The target is the integrase catalytic domain of the transposase for insertion sequence element IS640, from Shigella sonnei.

Target sequence: FETQPGYQLQHDWGEVEVEVAGQRCKVNFAVNTLGFSRSFHVFAAPKHDAEHTYESLVRAFRYFGGCVKTVLVDNQKAAVLKNNNGKVVFNSGFLLLADHYNFLPRACRPRRARTKGKVERMVKYLKENFFVRYRRFDSFTHVNQQLEQWIADVADKRELRQFKETPEQRSRWSR

Starting nanobody, numbered sequentially along the chain: EVQLVESGGGLVQAGGSLRLSCVASGIIYEDDALAWYRQPPGNERDWVATIVEDYTRYADSVKGRFTVSRDNAKNTLYLQMNSLEPEDTATYYCWDEDRKIWGQGTLVTVSS

Every structure and outcome here reflects how a computational model sees the interface, and none comes from an experiment.

D31N + Y55L, in the binder's CDR1 and CDR2, leaves predicted affinity essentially unchanged. The pair removes a negative charge and trades an aromatic ring for a branched aliphatic side chain. Neither the starting design nor the mutant settles into a reliable binding mode, so there are no contacts to compare. The starting design remains the template, the best design so far and the one to which each new mutation is added.

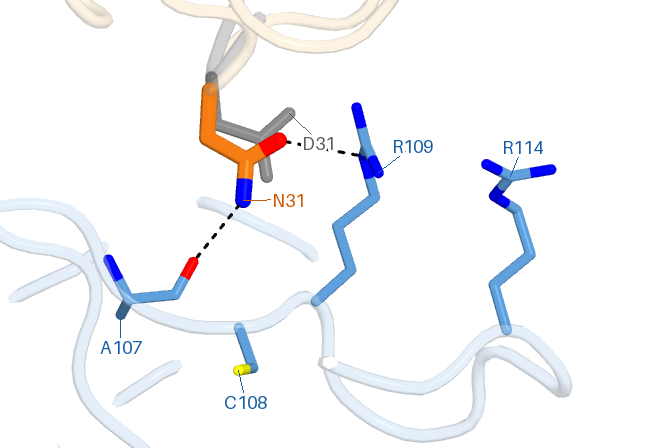
D31N near target Ala107, Cys108, Arg109 and Arg114, with the old side chain in gray, the new one in orange and target residues in blue. Here and below, any dashes link polar atoms that lie close in one sampled model; the text counts only contacts that most of the models share.

A33E, in CDR1, is predicted to be harmful. A methyl group becomes a longer, acidic side chain, which needs both room and a polar partner. The binder's placement is uncertain before and after, so contacts cannot say whether either is missing. The template keeps Ala33.

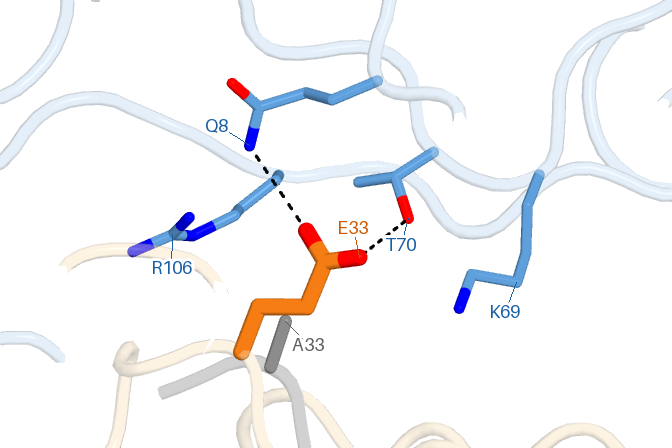
A33E with target Gln8, Lys69, Thr70 and Arg106.

The Y29W + T56N mutant is expected to be a weaker binder than the template. It enlarges an aromatic ring in CDR1 and replaces a small hydroxyl side chain with an amide in CDR2. With no dependable model of the complex, the loss cannot be traced to either mutation, and both are dropped.

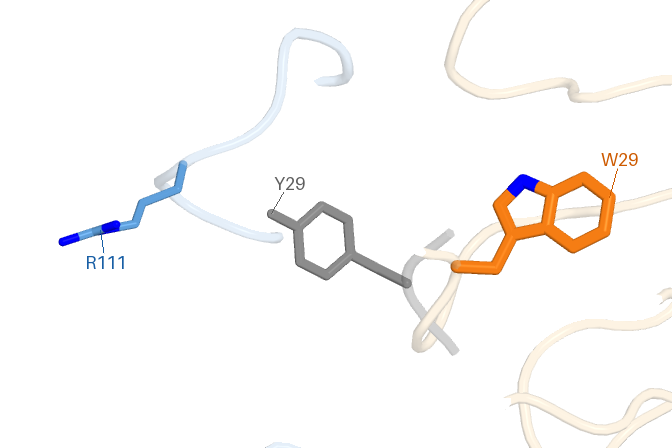
Y29W with target Arg111.

With D98G, in CDR3, predicted affinity is lower. Glycine removes the carboxylate and loosens the backbone, and either effect could matter. The binding mode is still unresolved, and the mutation is set aside.

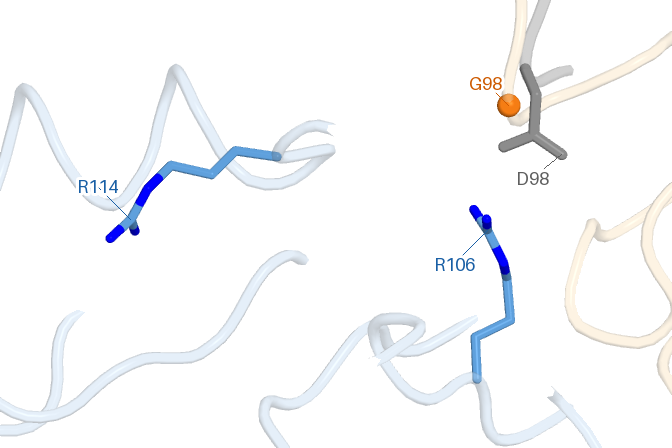
D98G with target Arg106 and Arg114.

D98Q is also predicted to be harmful, again without a trustworthy structure. Glutamine is polar and lacks glycine's backbone freedom, so what the two mutants share is the loss of the negative charge. This suggests that the acid is useful, and the binder keeps Asp98.

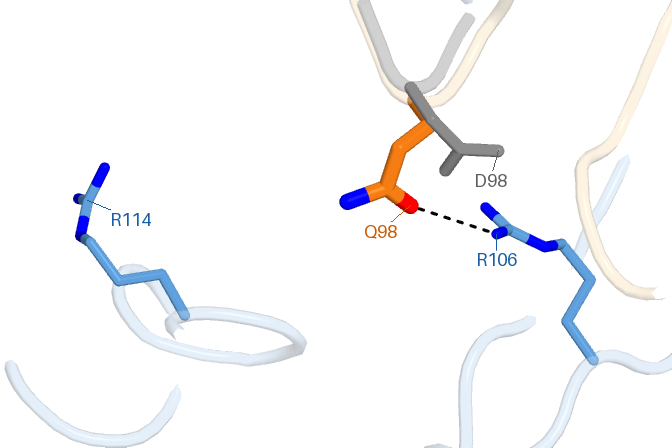
D98Q with target Arg106 and Arg114.

Y55R, in CDR2, gives a much higher predicted affinity. The binder now adopts a well-defined position, in which its Arg55 hydrogen bonds to the backbone of target Pro105, a strand residue. Arginine carries hydrogen bond donors at the end of a long, flexible side chain, and may reach a backbone carbonyl that tyrosine or leucine cannot engage. Because a whole interface appears at once, that bond need not account for all of the gain. This mutant becomes the template.

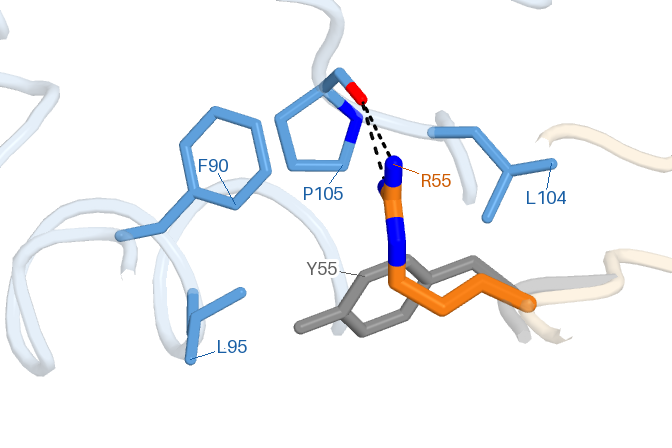
Y55R with target Phe90, Leu95, Leu104 and Pro105.

R55V makes for a far weaker binder in the prediction. The hydrogen bond to target Pro105 disappears along with the defined binding mode. Valine is short and has no side-chain donor, which fits the idea that this position needs reach and a polar tip. Arg55 stays.

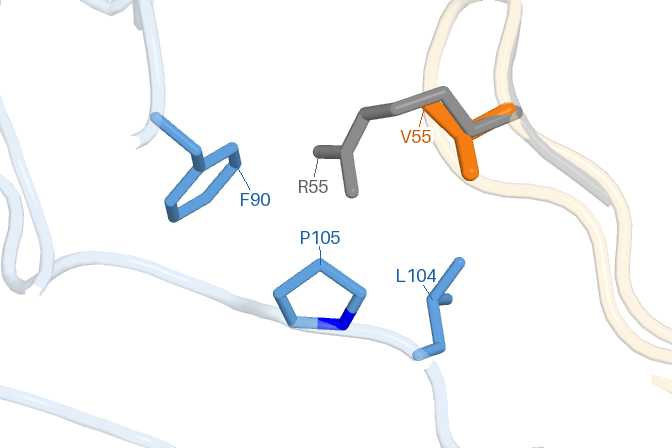
R55V with target Phe90, Leu104 and Pro105.

V52D + T56Q, both in CDR2, is predicted to be very harmful. In the template, binder Val52 rests against target Leu104 and Arg106, while binder Thr56 only grazes Leu104. The mutant cannot be placed with confidence. Putting a carboxylate against a leucine is a plausible cost, even with an arginine nearby, but the longer Gln56 could also be responsible. Neither mutation is kept.

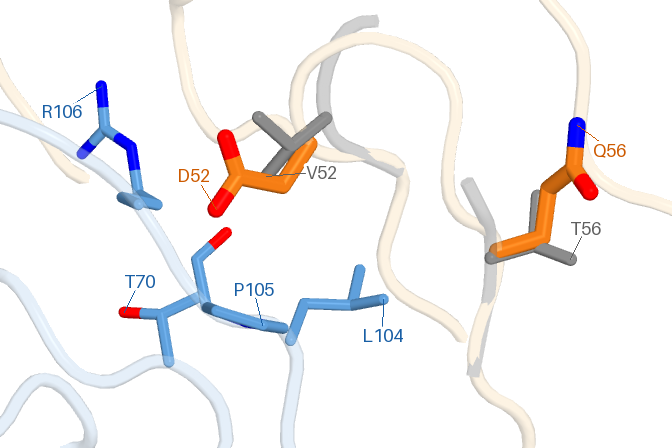
V52D + T56Q laid onto the earlier design's pose, with target Thr70, Leu104, Pro105 and Arg106.

Predicted affinity is much lower for D31E + W95Y, in CDR1 and CDR3. Binder Glu31 does what Asp31 does in the template: it makes a backbone hydrogen bond to target Arg106, lies against Arg109, and forms salt bridges with Arg109 and Arg112. The visible change is in CDR3, where Trp95 packs against target Pro5 but the smaller Tyr95 hardly reaches it. Binder Glu97 also loses its contact with target Gln8. These losses point toward position 95, although the pair does not separate the two effects. The template is unchanged.

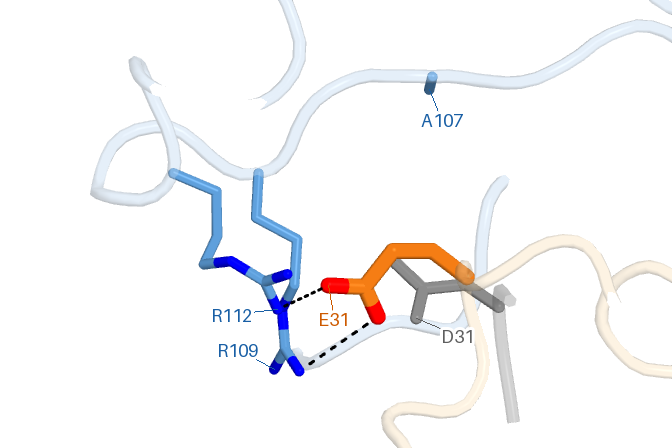
D31E with target Ala107, Arg109 and Arg112.

W95F alone is expected to weaken binding. Binder Phe95 gives up the packing on target Pro5 and merely brushes Gly6, and binder Glu97 again loses target Gln8. Proline rings stack well on broad aromatic surfaces, so the likely lesson from both phenylalanine and tyrosine is that a single ring is too small here. Trp95 is retained.

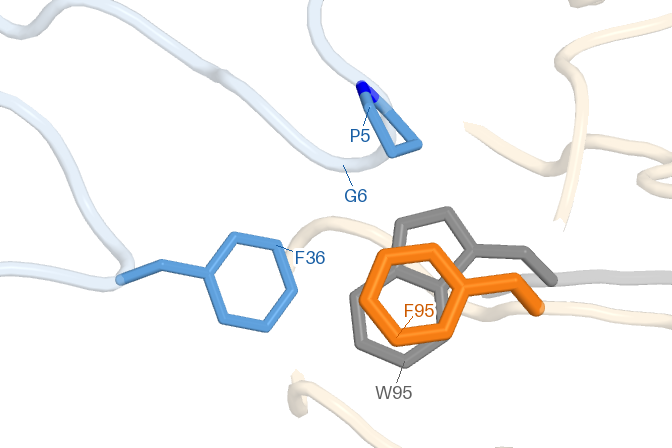
W95F with target Pro5, Gly6 and Phe36.

D32S, in CDR1, is predicted to be harmless but no improvement. Binder Asp32 forms a salt bridge with target Arg112, whereas Ser32 makes only a glancing contact with Arg106. Elsewhere, binder Asp46 gains a salt bridge to target Lys164, and binder Trp95 and Glu97 settle against target Gly6. The gains may offset the loss, or the original salt bridge may be worth little. The template keeps Asp32.

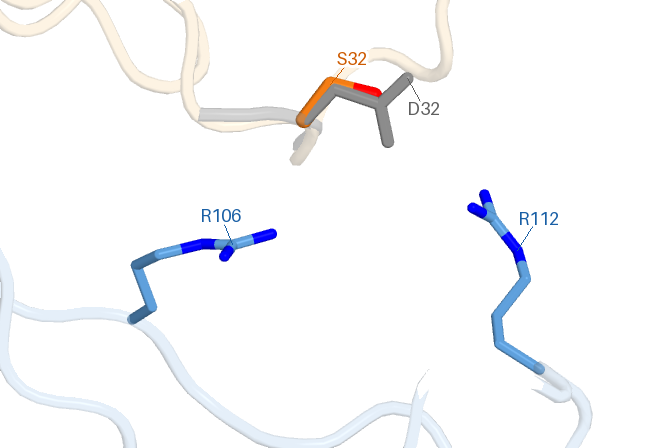
D32S with target Arg106 and Arg112.

A33K lowers predicted affinity sharply. The template's Ala33 sits against target Arg106, and with lysine in its place the complex is no longer well defined. A long, positive side chain probably crowds this spot and may also repel the arginine. The mutation is discarded.

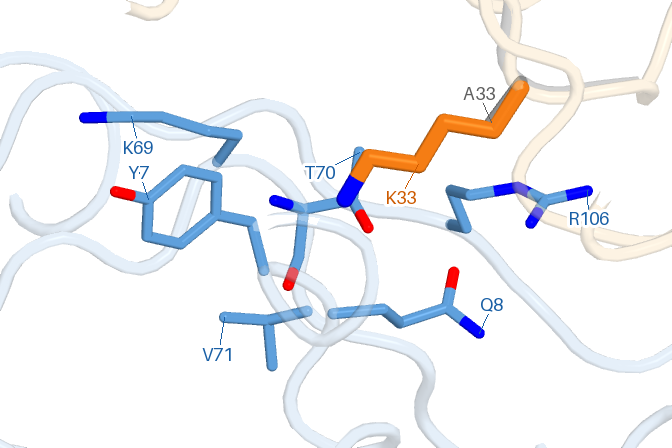
A33K laid onto the earlier design's pose, with target Tyr7, Gln8, Lys69, Thr70, Val71 and Arg106.

The A33Y mutant is likewise expected to be a much weaker binder. It too exchanges the close fit of alanine against target Arg106 for an uncertain binding mode. Acidic, basic and aromatic replacements are all predicted to be harmful, so size is a better common explanation than charge. Ala33 remains in the template.

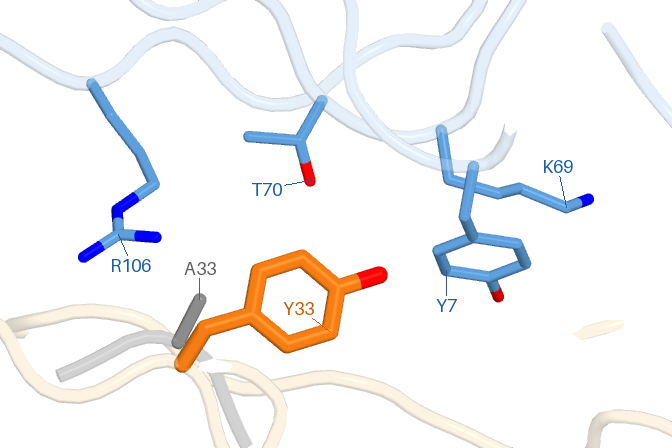
A33Y with target Tyr7, Lys69, Thr70 and Arg106.

R57L, in CDR2, is predicted to be helpful. Binder Arg57 hydrogen bonds to the backbone of target Ala98 and Phe103 and lies along Asn102, Phe103 and Leu104. Leu57 loses the hydrogen bonds but keeps the packing and extends it to target Lys69. A compact, nonpolar side chain may suit this partly hydrophobic patch better than a positive charge close to a lysine.

The rest of the interface shifts as well. Binder Tyr29 gains contact with target Arg109, and framework Trp47 with target Tyr7. Binder Asp32 loses its salt bridge to target Arg112, and binder Tyr58 its backbone hydrogen bond to target Asn102. The mutant is the new template.

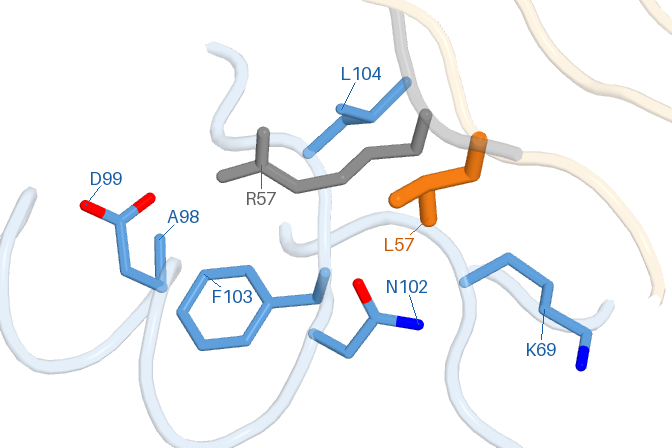
R57L with target Lys69, Ala98, Asp99, Asn102, Phe103 and Leu104.

For L57F, predicted affinity is far lower. Binder Leu57 fits against target Lys69, Asn102, Phe103 and Leu104, but the phenylalanine mutant has no reliable placement. Hydrophobicity alone is evidently not enough. Leucine and the flexible arginine can both be accommodated, while a rigid, flat ring probably cannot. Leu57 is kept.

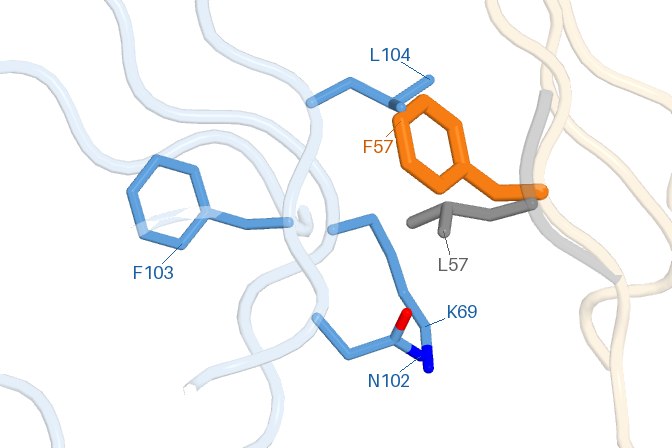
L57F laid onto the earlier design's pose, with target Lys69, Asn102, Phe103 and Leu104.

The CDR2 mutant E53L + Y58T is expected to be a stronger binder. Binder Glu53 lightly touches target Gly86 and Val88, and Leu53 is just as lightly in contact with Gly86 and Phe90. Position 58 has no consistent contact with the target as either tyrosine or threonine. Binder Asp31 does gain packing on target Gly86. Leucine may be more at ease than an acid beside these nonpolar residues, but the contacts explain little, and neither mutation can be credited alone. Both enter the template.

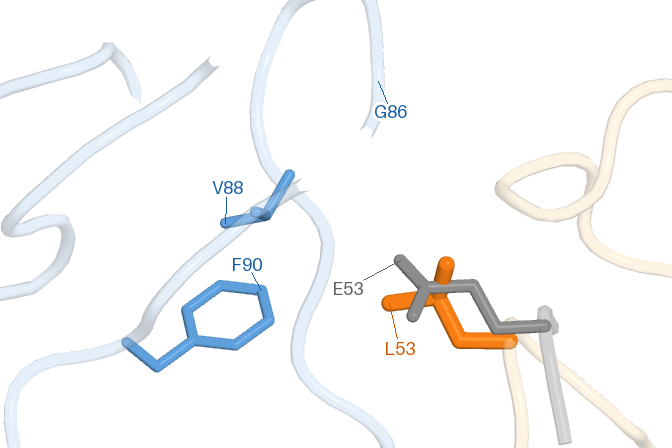
E53L with target Gly86, Val88 and Phe90.

R55Y, which restores the starting residue, is predicted to be harmful. In this template, binder Arg55 packs against target Pro105 without the earlier hydrogen bond. Tyr55 touches Pro105 too, and adds target Phe90 and the helix residue Leu95. The broader contact does not explain the lower predicted affinity, and the preference for arginine evidently does not rest on that hydrogen bond alone. Its length, flexibility or charge may matter. Arg55 stays.

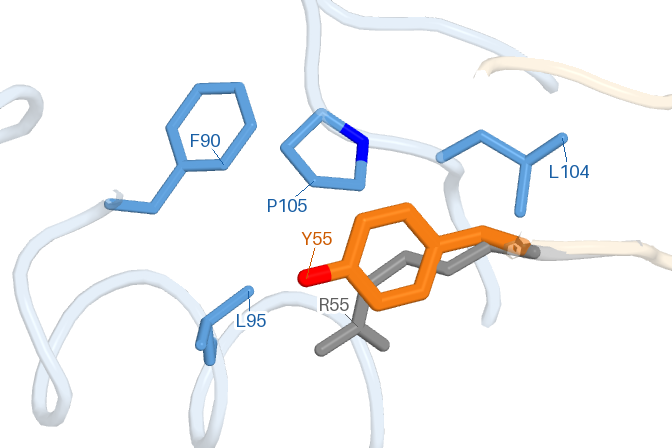
R55Y with target Phe90, Leu95, Leu104 and Pro105.

The best design overall carries E53L + Y55R + R57L + Y58T, all in CDR2. Its predicted affinity is much higher than that of the starting nanobody, and its interface is modelled with moderate confidence.

Final sequence: EVQLVESGGGLVQAGGSLRLSCVASGIIYEDDALAWYRQPPGNERDWVATIVLDRTLTADSVKGRFTVSRDNAKNTLYLQMNSLEPEDTATYYCWDEDRKIWGQGTLVTVSS

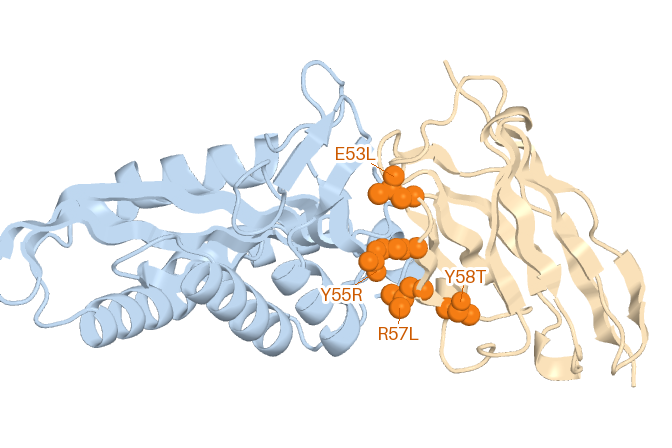
The whole final complex, with the target in pale blue, the binder in pale orange and the side chains that differ from the start as orange spheres.

The predictions favor a binder whose CDR2 covers the target's strand from Leu104 to Arg106 and the loop just before it. That means arginine at binder position 55, against target Pro105, and leucine at 57, against target Lys69, Asn102, Phe103 and Leu104. Binder Thr50 and Val52 add compact packing on target Leu104, and binder position 33 does best with a small alanine against target Arg106. Leu53 and Thr58 are favored as a pair.

Around this core, acidic residues meet the target's positive charges: binder Glu30 pairs with target Lys87, Asp31 with Arg109, and Asp98 with Arg106. That last salt bridge may be why neutral replacements of Asp98 fare poorly, whereas the acid at binder position 32 appears dispensable. The target's N-terminal loop is covered by large aromatics, with binder Trp95, Tyr37 and Trp102 on target Pro5, and binder Tyr37 and Trp47 on target Tyr7. Of these aromatics, only Trp95 is tested by mutation.

The predictions argue against larger side chains at binder position 33, valine or tyrosine at 55, phenylalanine at 57, a smaller ring at 95, loss of the acid at 98, and the combination V52D + T56Q.